Redesigning a minibinder against lysozyme

The binder covers a patch of lysozyme formed by two short stretches of chain, where arginines flank a nonpolar surface built from proline, phenylalanine, isoleucine and leucine.

Target sequence: MKNLKDWIKKQEAFKSHPYLDTVGKLTIGWGRNIEDNGISKDEADYLFDNDFARCQRELAPFPWYVNSPQNVQDALMNMCFNLGIGRLLGFRKMIMALTAKDYTKAAIEALDSKWAEQVGQRAKDVALMMRQG

Starting binder, 93 residues: SEEIEEEKKETIELIKSIKDSYAKKYKDDKNKRIRKAYKVVDEFLDGLLEEFEEEEDDEEIEELLDDFSDKLDKILTWFSKEVEEAEEEEEEQ

Predicted starting complex, target first:
Amino acid sequence: MKNLKDWIKKQEAFKSHPYLDTVGKLTIGWGRNIEDNGISKDEADYLFDNDFARCQRELAPFPWYVNSPQNVQDALMNMCFNLGIGRLLGFRKMIMALTAKDYTKAAIEALDSKWAEQVGQRAKDVALMMRQG
Amino acid sequence: SEEIEEEKKETIELIKSIKDSYAKKYKDDKNKRIRKAYKVVDEFLDGLLEEFEEEEDDEEIEELLDDFSDKLDKILTWFSKEVEEAEEEEEEQ
Repeated sequence: MKNLKDWIKKQEAFKSHPYLDTVGKLTIGWGRNIEDNGISKDEADYLFDNDFARCQRELAPFPWYVNSPQNVQDALMNMCFNLGIGRLLGFRKMIMALTAKDYTKAAIEALDSKWAEQVGQRAKDVALMMRQG
Repeated sequence: SEEIEEEKKETIELIKSIKDSYAKKYKDDKNKRIRKAYKVVDEFLDGLLEEFEEEEDDEEIEELLDDFSDKLDKILTWFSKEVEEAEEEEEEQ
């Protein structure tokens, strides 16, 4: 047998989305019974690093992100991670303020949103972060 | 209404800005897979522009605005995954 890991992976077949195994347990990947076993903190860190990198990639094309101070970039990353890039791009007045490098106004516009109502203190923390620059 | 028409105009300007930002970063990327994915995004954004520019009915414009963020999220998230996969292929070679 050339490689035990490859043999097992072939037999388990990769599934990127949850499915029920032969005994009805929620399963994903190469046969991971996540219903009973979950994921470890190390595995969660790996998923988080991938999701974090995705947000960075999604924001990288925009001058108002790239050219902003680190504290503003951190705030926008926090928003992107929570909202997704599409909903973040809907913050039109915030983006206009960011483009003008008016970070006080950007913070005000971020708070003037349904997102801010939904997440409460998180939005206030993000807005404060924008203003520290 | 003036309010809806202004929001439509601002959204059109935003889409054009997104197109420009993506073109500057990806249009001439060294990786062929990334260039192909970029063209898909660019064509999708052109389609969104056409929808907004051609629509004059306030209720239909509101529907376009309501769907806009979700449509953007889907296409741009898809693009991010394409870039990640293309870069992983380069590292394996």

The binder's first helix lies against the target's P61, F62 and R92, while its third runs past the target's R57, E58, I85, G86, R87 and L89. All structures and binding outcomes here come from computation, not from experiment. Each step mutates the binder and is compared with the parent sequence, the best design so far.

Step 1. L14->V/L72->F/E84->K leaves predicted affinity about the same. Valine keeps leucine's contact with the target's R92, while F72 only grazes the target's G86 and L89, where leucine sat against L89. K84 gains a hydrogen bond to the target's N50. Gains and losses may cancel, and the parent sequence stays.

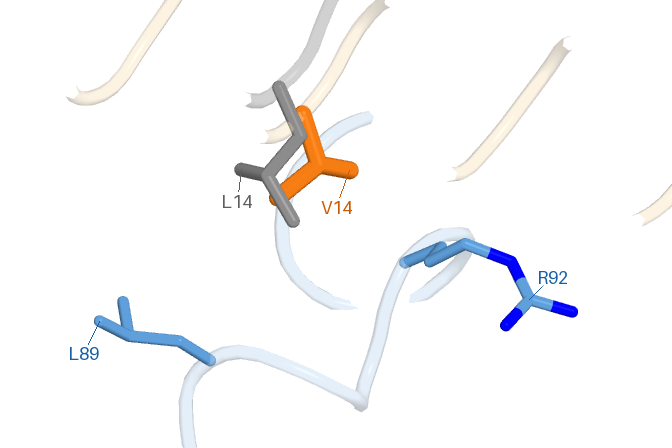
L14->V beside the target's L89 and R92, with the old side chain gray, the new one orange and target residues blue. In every panel, a dashed line is a polar contact in that particular model; only those that persist from model to model count as bonds in the text.

Step 2. S69->E is predicted to boost binding. In the third helix, serine touched only the target's R87, whereas the longer glutamate lies across G86, R87 and G90. Broader coverage, with a negative charge near an arginine, probably outweighs the loss of a hydrogen bond from binder T11 to target R92. This variant becomes the parent sequence.

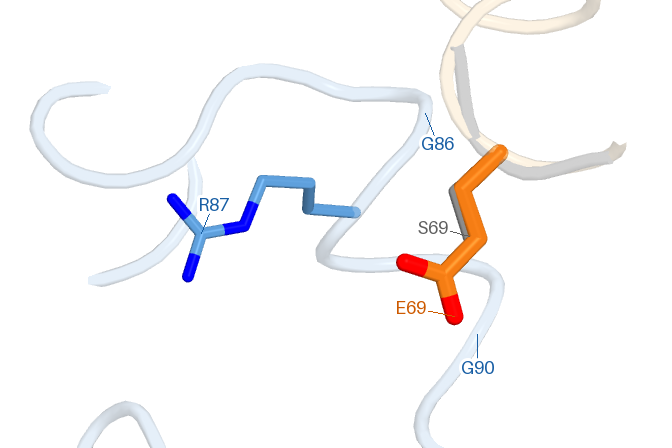
S69->E with the target's G86, R87 and G90.

Step 3. With Y22->F, predicted affinity falls. This first-helix tyrosine rests on the target's P61 and F62, but phenylalanine retains only P61. The two differ by just a hydroxyl group, which may help seat the ring against F62. The mutation is dropped.

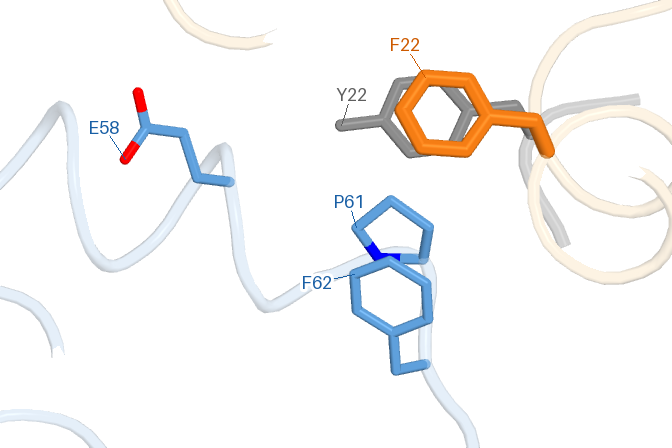
Y22->F with the target's E58, P61 and F62.

Step 4. E7->T/Y22->L/T77->S is predicted to bind much more weakly and is discarded. The binder gives up E7's salt bridge to the target's R92, Y22's contact with F62 and T77's hydrogen bond to E58. Each replacement is smaller and plausibly falls short of its partner, though their shares of the loss cannot be separated.

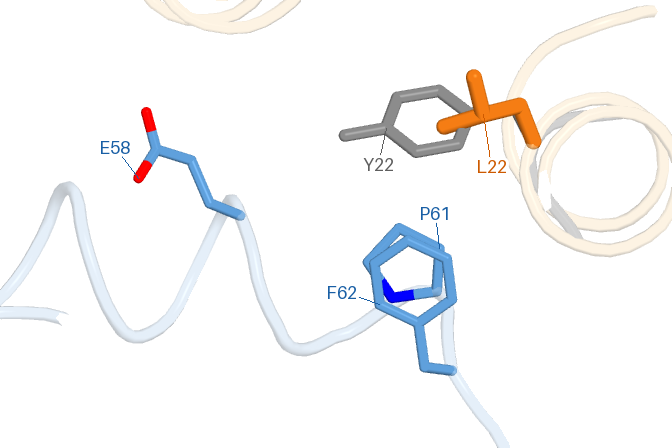
Y22->L with the target's E58, P61 and F62.

Step 5. Predicted affinity decreases sharply with E10->R/K25->R/Y26->F, so the parent sequence stands. Binder E10 formed a salt bridge with the target's R92, and arginine replaces that attraction with a like charge. R25 keeps the target's P61 but loses A60, while F26 settles against P61. The charge reversal is a likely contributor, but is not tested alone.

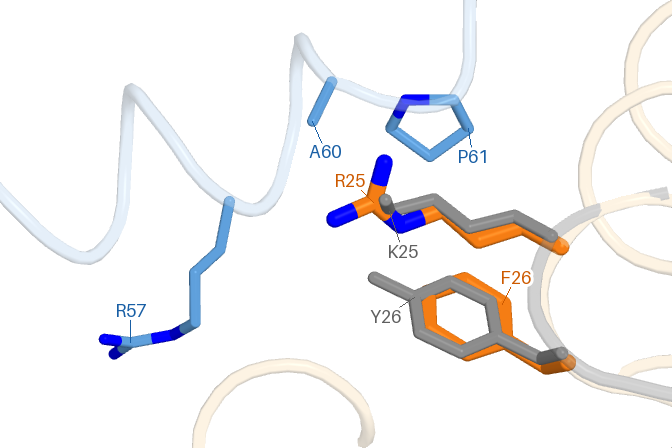
K25->R and Y26->F with the target's R57, A60 and P61.

Step 6. E10->H/I18->Q/D73->G is predicted to destabilize the complex severely and is set aside. The variant cannot be placed reliably on the target, so its contacts are unknown. In the parent sequence, E10 pairs with the target's R92, I18 covers F62 and L89, and D73 hydrogen-bonds to the backbone of I85 and G86. A polar glutamine could suit I18's greasy site poorly.

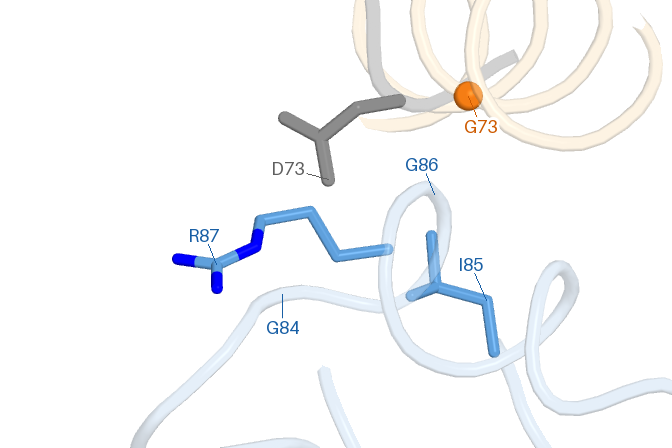
D73->G with the target's G84, I85, G86 and R87.

Step 7. T11->S/I18->L/E84->G is predicted to diminish binding and is not kept. Leucine still covers the target's F62 and L89, while S11 loses a faint contact with R92 and binder G84 remains marginal. Elsewhere, binder Y22 leaves the target's F62 and binder E7 loses its salt bridge, suggesting a small shift of the first helix.

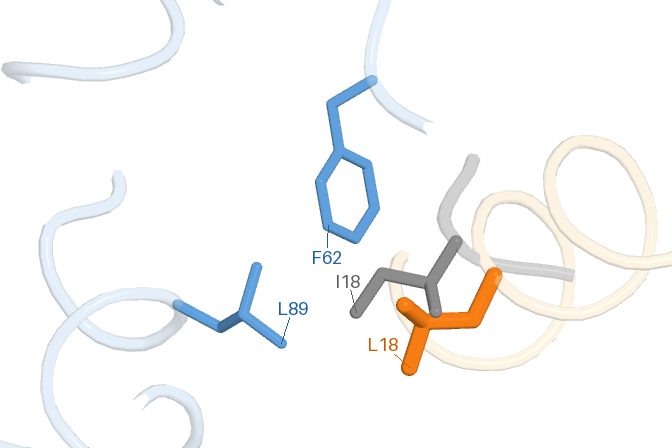
I18->L with the target's F62 and L89.

Step 8. L14->Y/S21->A/D73->N is predicted to bind more weakly. Y14 spreads over the target's L89, R92 and I95 and hydrogen-bonds to the L89 backbone. A21 keeps serine's contacts, and N73 moves its backbone hydrogen bonding to the target's R87. However, binder I18 loses both F62 and L89 on the target, perhaps displaced by the bulky tyrosine. The parent sequence is retained.

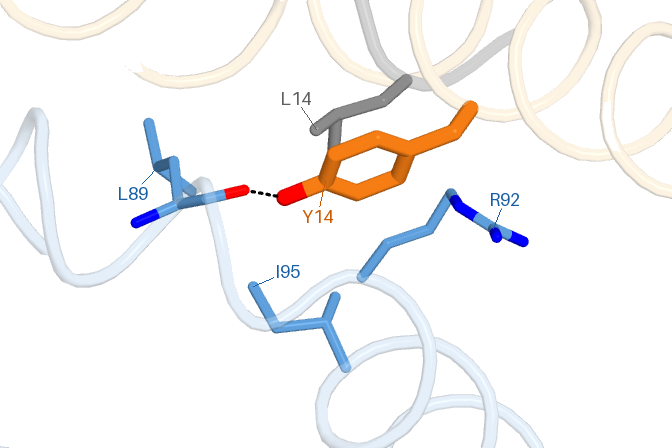
L14->Y with the target's L89, R92 and I95.

Step 9. D73->G on its own makes little difference to predicted affinity and is not adopted. Glycine gives up the hydrogen bonds to the backbone of the target's I85 and G86, while binder E87 gains a salt bridge with target R57, possibly compensating. This mutation alone therefore does not account for step 6.

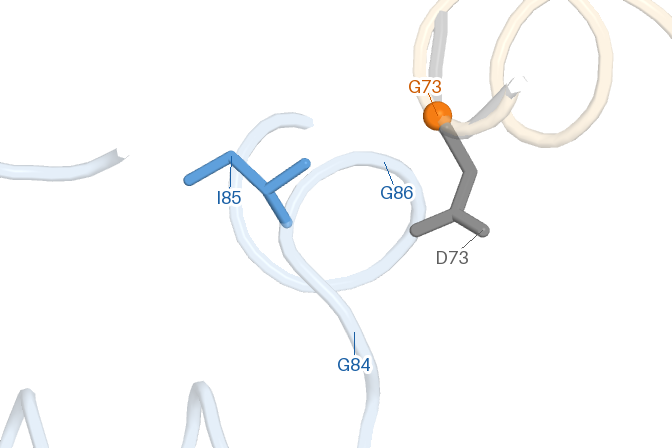
D73->G with the target's G84, I85 and G86.

Step 10. With I18->L/K25->P/S80->Q, predicted affinity falls steeply, and the variant is rejected. No dependable bound arrangement emerges. Proline could disrupt the first helix where K25 met the target's A60 and P61. Glutamine could also crowd the site where serine hydrogen-bonded to the target's R57 and rested on E58.

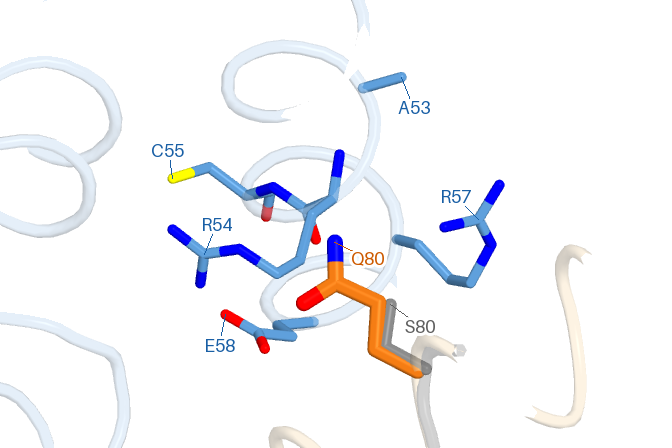
S80->Q, overlaid on the parent's pose, with the target's A53, R54, C55, R57 and E58.

Step 11. Y22->K/E69->L/L76->I is predicted to diminish binding greatly and is abandoned. Again the binder's placement is uncertain. The mutations remove the ring on the target's P61 and F62, take away the acid near R87, and reshape the side chain on I85. Steps 2 and 3 make the first two plausible causes.

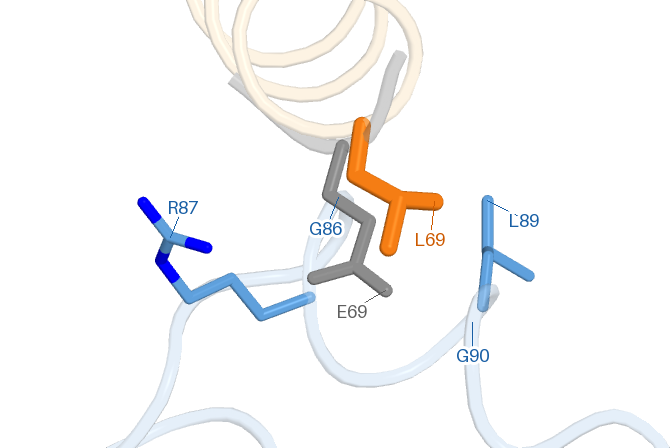
E69->L with the target's G86, R87, L89 and G90.

Step 12. Predicted affinity decreases markedly with T11->E/Y26->M/T77->Y, leaving the parent sequence in place. E11 only brushes the target's R92, as threonine did, and M26 makes no lasting contact. Y77 trades a hydrogen bond to the target's E58 for contact with R54. Binder E7 also loses its salt bridge, so the damage may be spread across both helices.

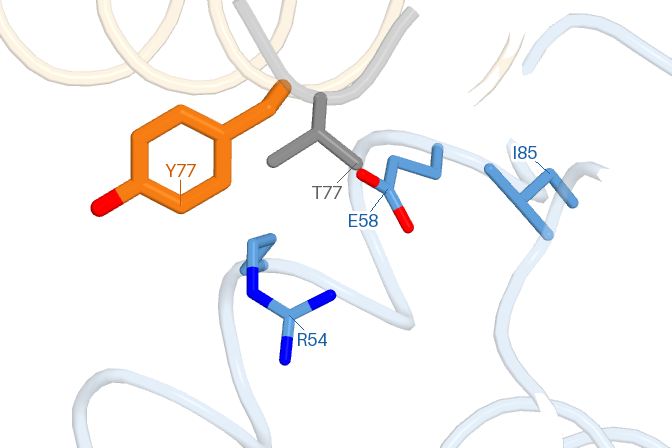
T77->Y with the target's R54, E58 and I85.

Step 13. E87->N has essentially no effect on predicted binding and is not carried forward. This glutamate, late in the third helix, only skims the target's R57, and asparagine makes no stable contact. So peripheral a position appears to contribute little.

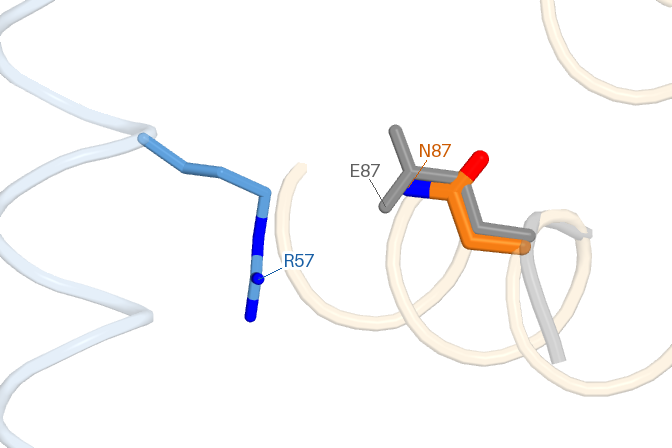
E87->N with the target's R57.

Step 14. L72->E is predicted to destabilize the complex strongly and is discarded. Glutamate still touches the target's L89, but presses a charge against a hydrocarbon side chain, which probably costs it favorable contact with water. Nearby, binder E69 loses the target's G86 and R87. Phenylalanine was tolerated here in step 1, consistent with a need for nonpolar character.

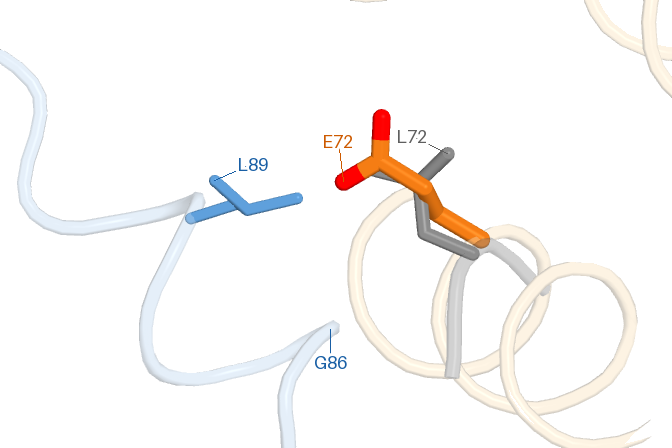
L72->E with the target's G86 and L89.

Step 15. Predicted affinity rises with F68->Y/K81->D/E84->G. F68 had no regular partner, but tyrosine's hydroxyl allows a hydrogen bond to the target's R92. D81 puts an acid in place of a base at the fringe of the target's R54 and R57, and binder G84 barely reaches R57. Binder T11 regains its hydrogen bond to R92 and S80 gains one to the R54 backbone, although E7 and E10 lose their salt bridges. No single mutation can be credited, and all three enter the parent sequence.

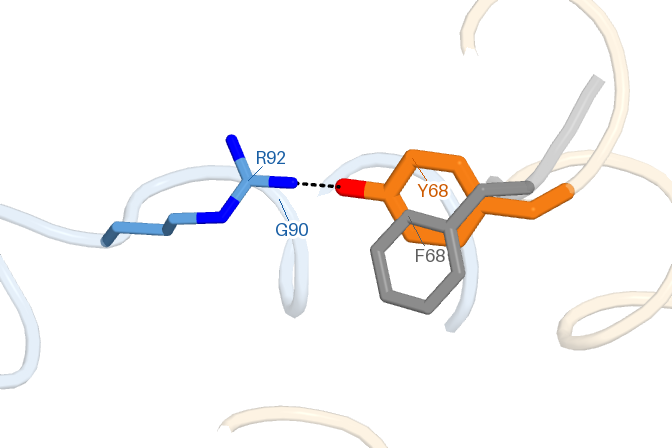
F68->Y with the target's G90 and R92.

Step 16. S21->A/L76->V/E91->A is predicted to diminish binding and is dropped. A21 still rests on the target's P61 and F62, V76 keeps I85 and adds E58, and position 91 stays off the interface. Binder E7 and E10 even recover their salt bridges to the target's R92. The contacts do not explain this decline.

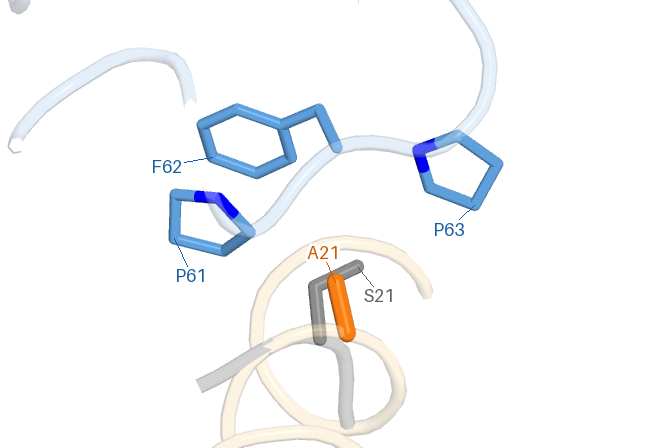
S21->A with the target's P61, F62 and P63.

Step 17. E7->Q/Y26->N/D81->S is predicted to bind more weakly, so the parent sequence holds. All three positions lose their light contacts with the target, and binder Y68 loses its hydrogen bond to target R92. Removing two acids may also lessen attraction to this arginine-rich surface.

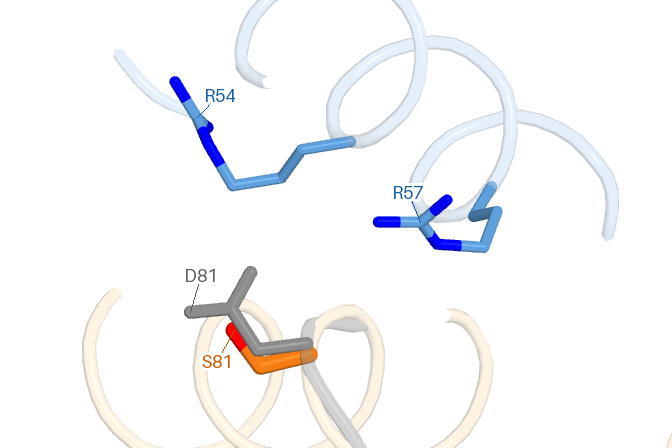
D81->S with the target's R54 and R57.

Step 18. With S80->Y, predicted affinity falls sharply, and the mutation is rejected. S80 hydrogen-bonds to the target's R57 and the backbone of R54. Tyrosine lies against R54, R57 and E58 but makes none of those bonds. Farther along the helix, binder E69 and D73 lose contacts, suggesting that the large ring pushes the helix out of position.

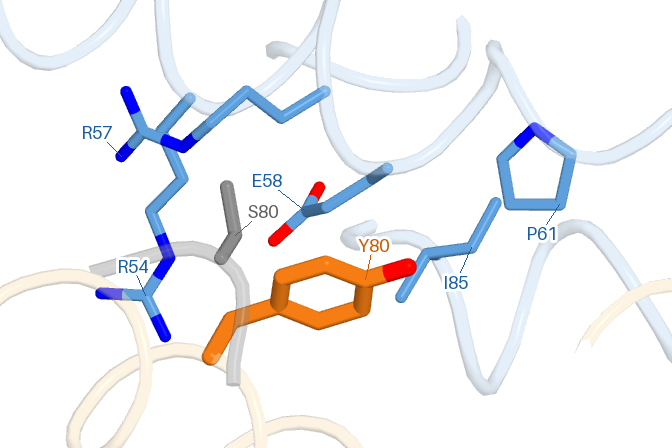
S80->Y with the target's R54, R57, E58, P61 and I85.

The best design is the one from step 15, carrying F68->Y/S69->E/K81->D/E84->G. It is predicted to bind much more tightly than the starting binder, and its interface is modelled with confidence.

Final sequence: SEEIEEEKKETIELIKSIKDSYAKKYKDDKNKRIRKAYKVVDEFLDGLLEEFEEEEDDEEIEELLDDYEDKLDKILTWFSDEVGEAEEEEEEQ

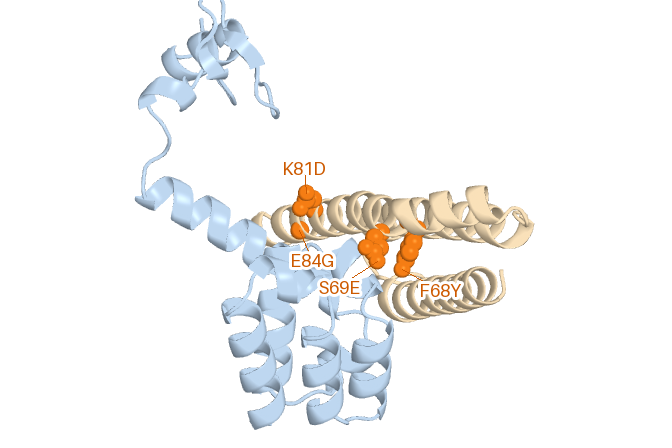
The final complex, with the target pale blue, the binder pale orange and side chains that differ from the start as orange spheres.

The predictions favor a binder that covers this target's nonpolar center and meets its arginines with acids and hydroxyl groups. Single mutations give the clearest guidance: tyrosine at binder position 22 against the target's P61 and F62, glutamate at 69 beside G86 and R87, a nonpolar residue at 72 near L89, and a small hydrogen-bonding serine at 80 against R54, R57 and E58.

With less direct support, the predictions favor keeping binder I18, S21, K25 and L76 on the nonpolar patch, T11 and Y68 hydrogen-bonded to the target's R92, and T77 bonded to E58. Binder positions 73 and 87 appear more forgiving. The changes to avoid are a charge at 72, a bulky ring at 80 and loss of the hydroxyl at 22, and probably also proline within the first helix or added positive charge facing the target's R92.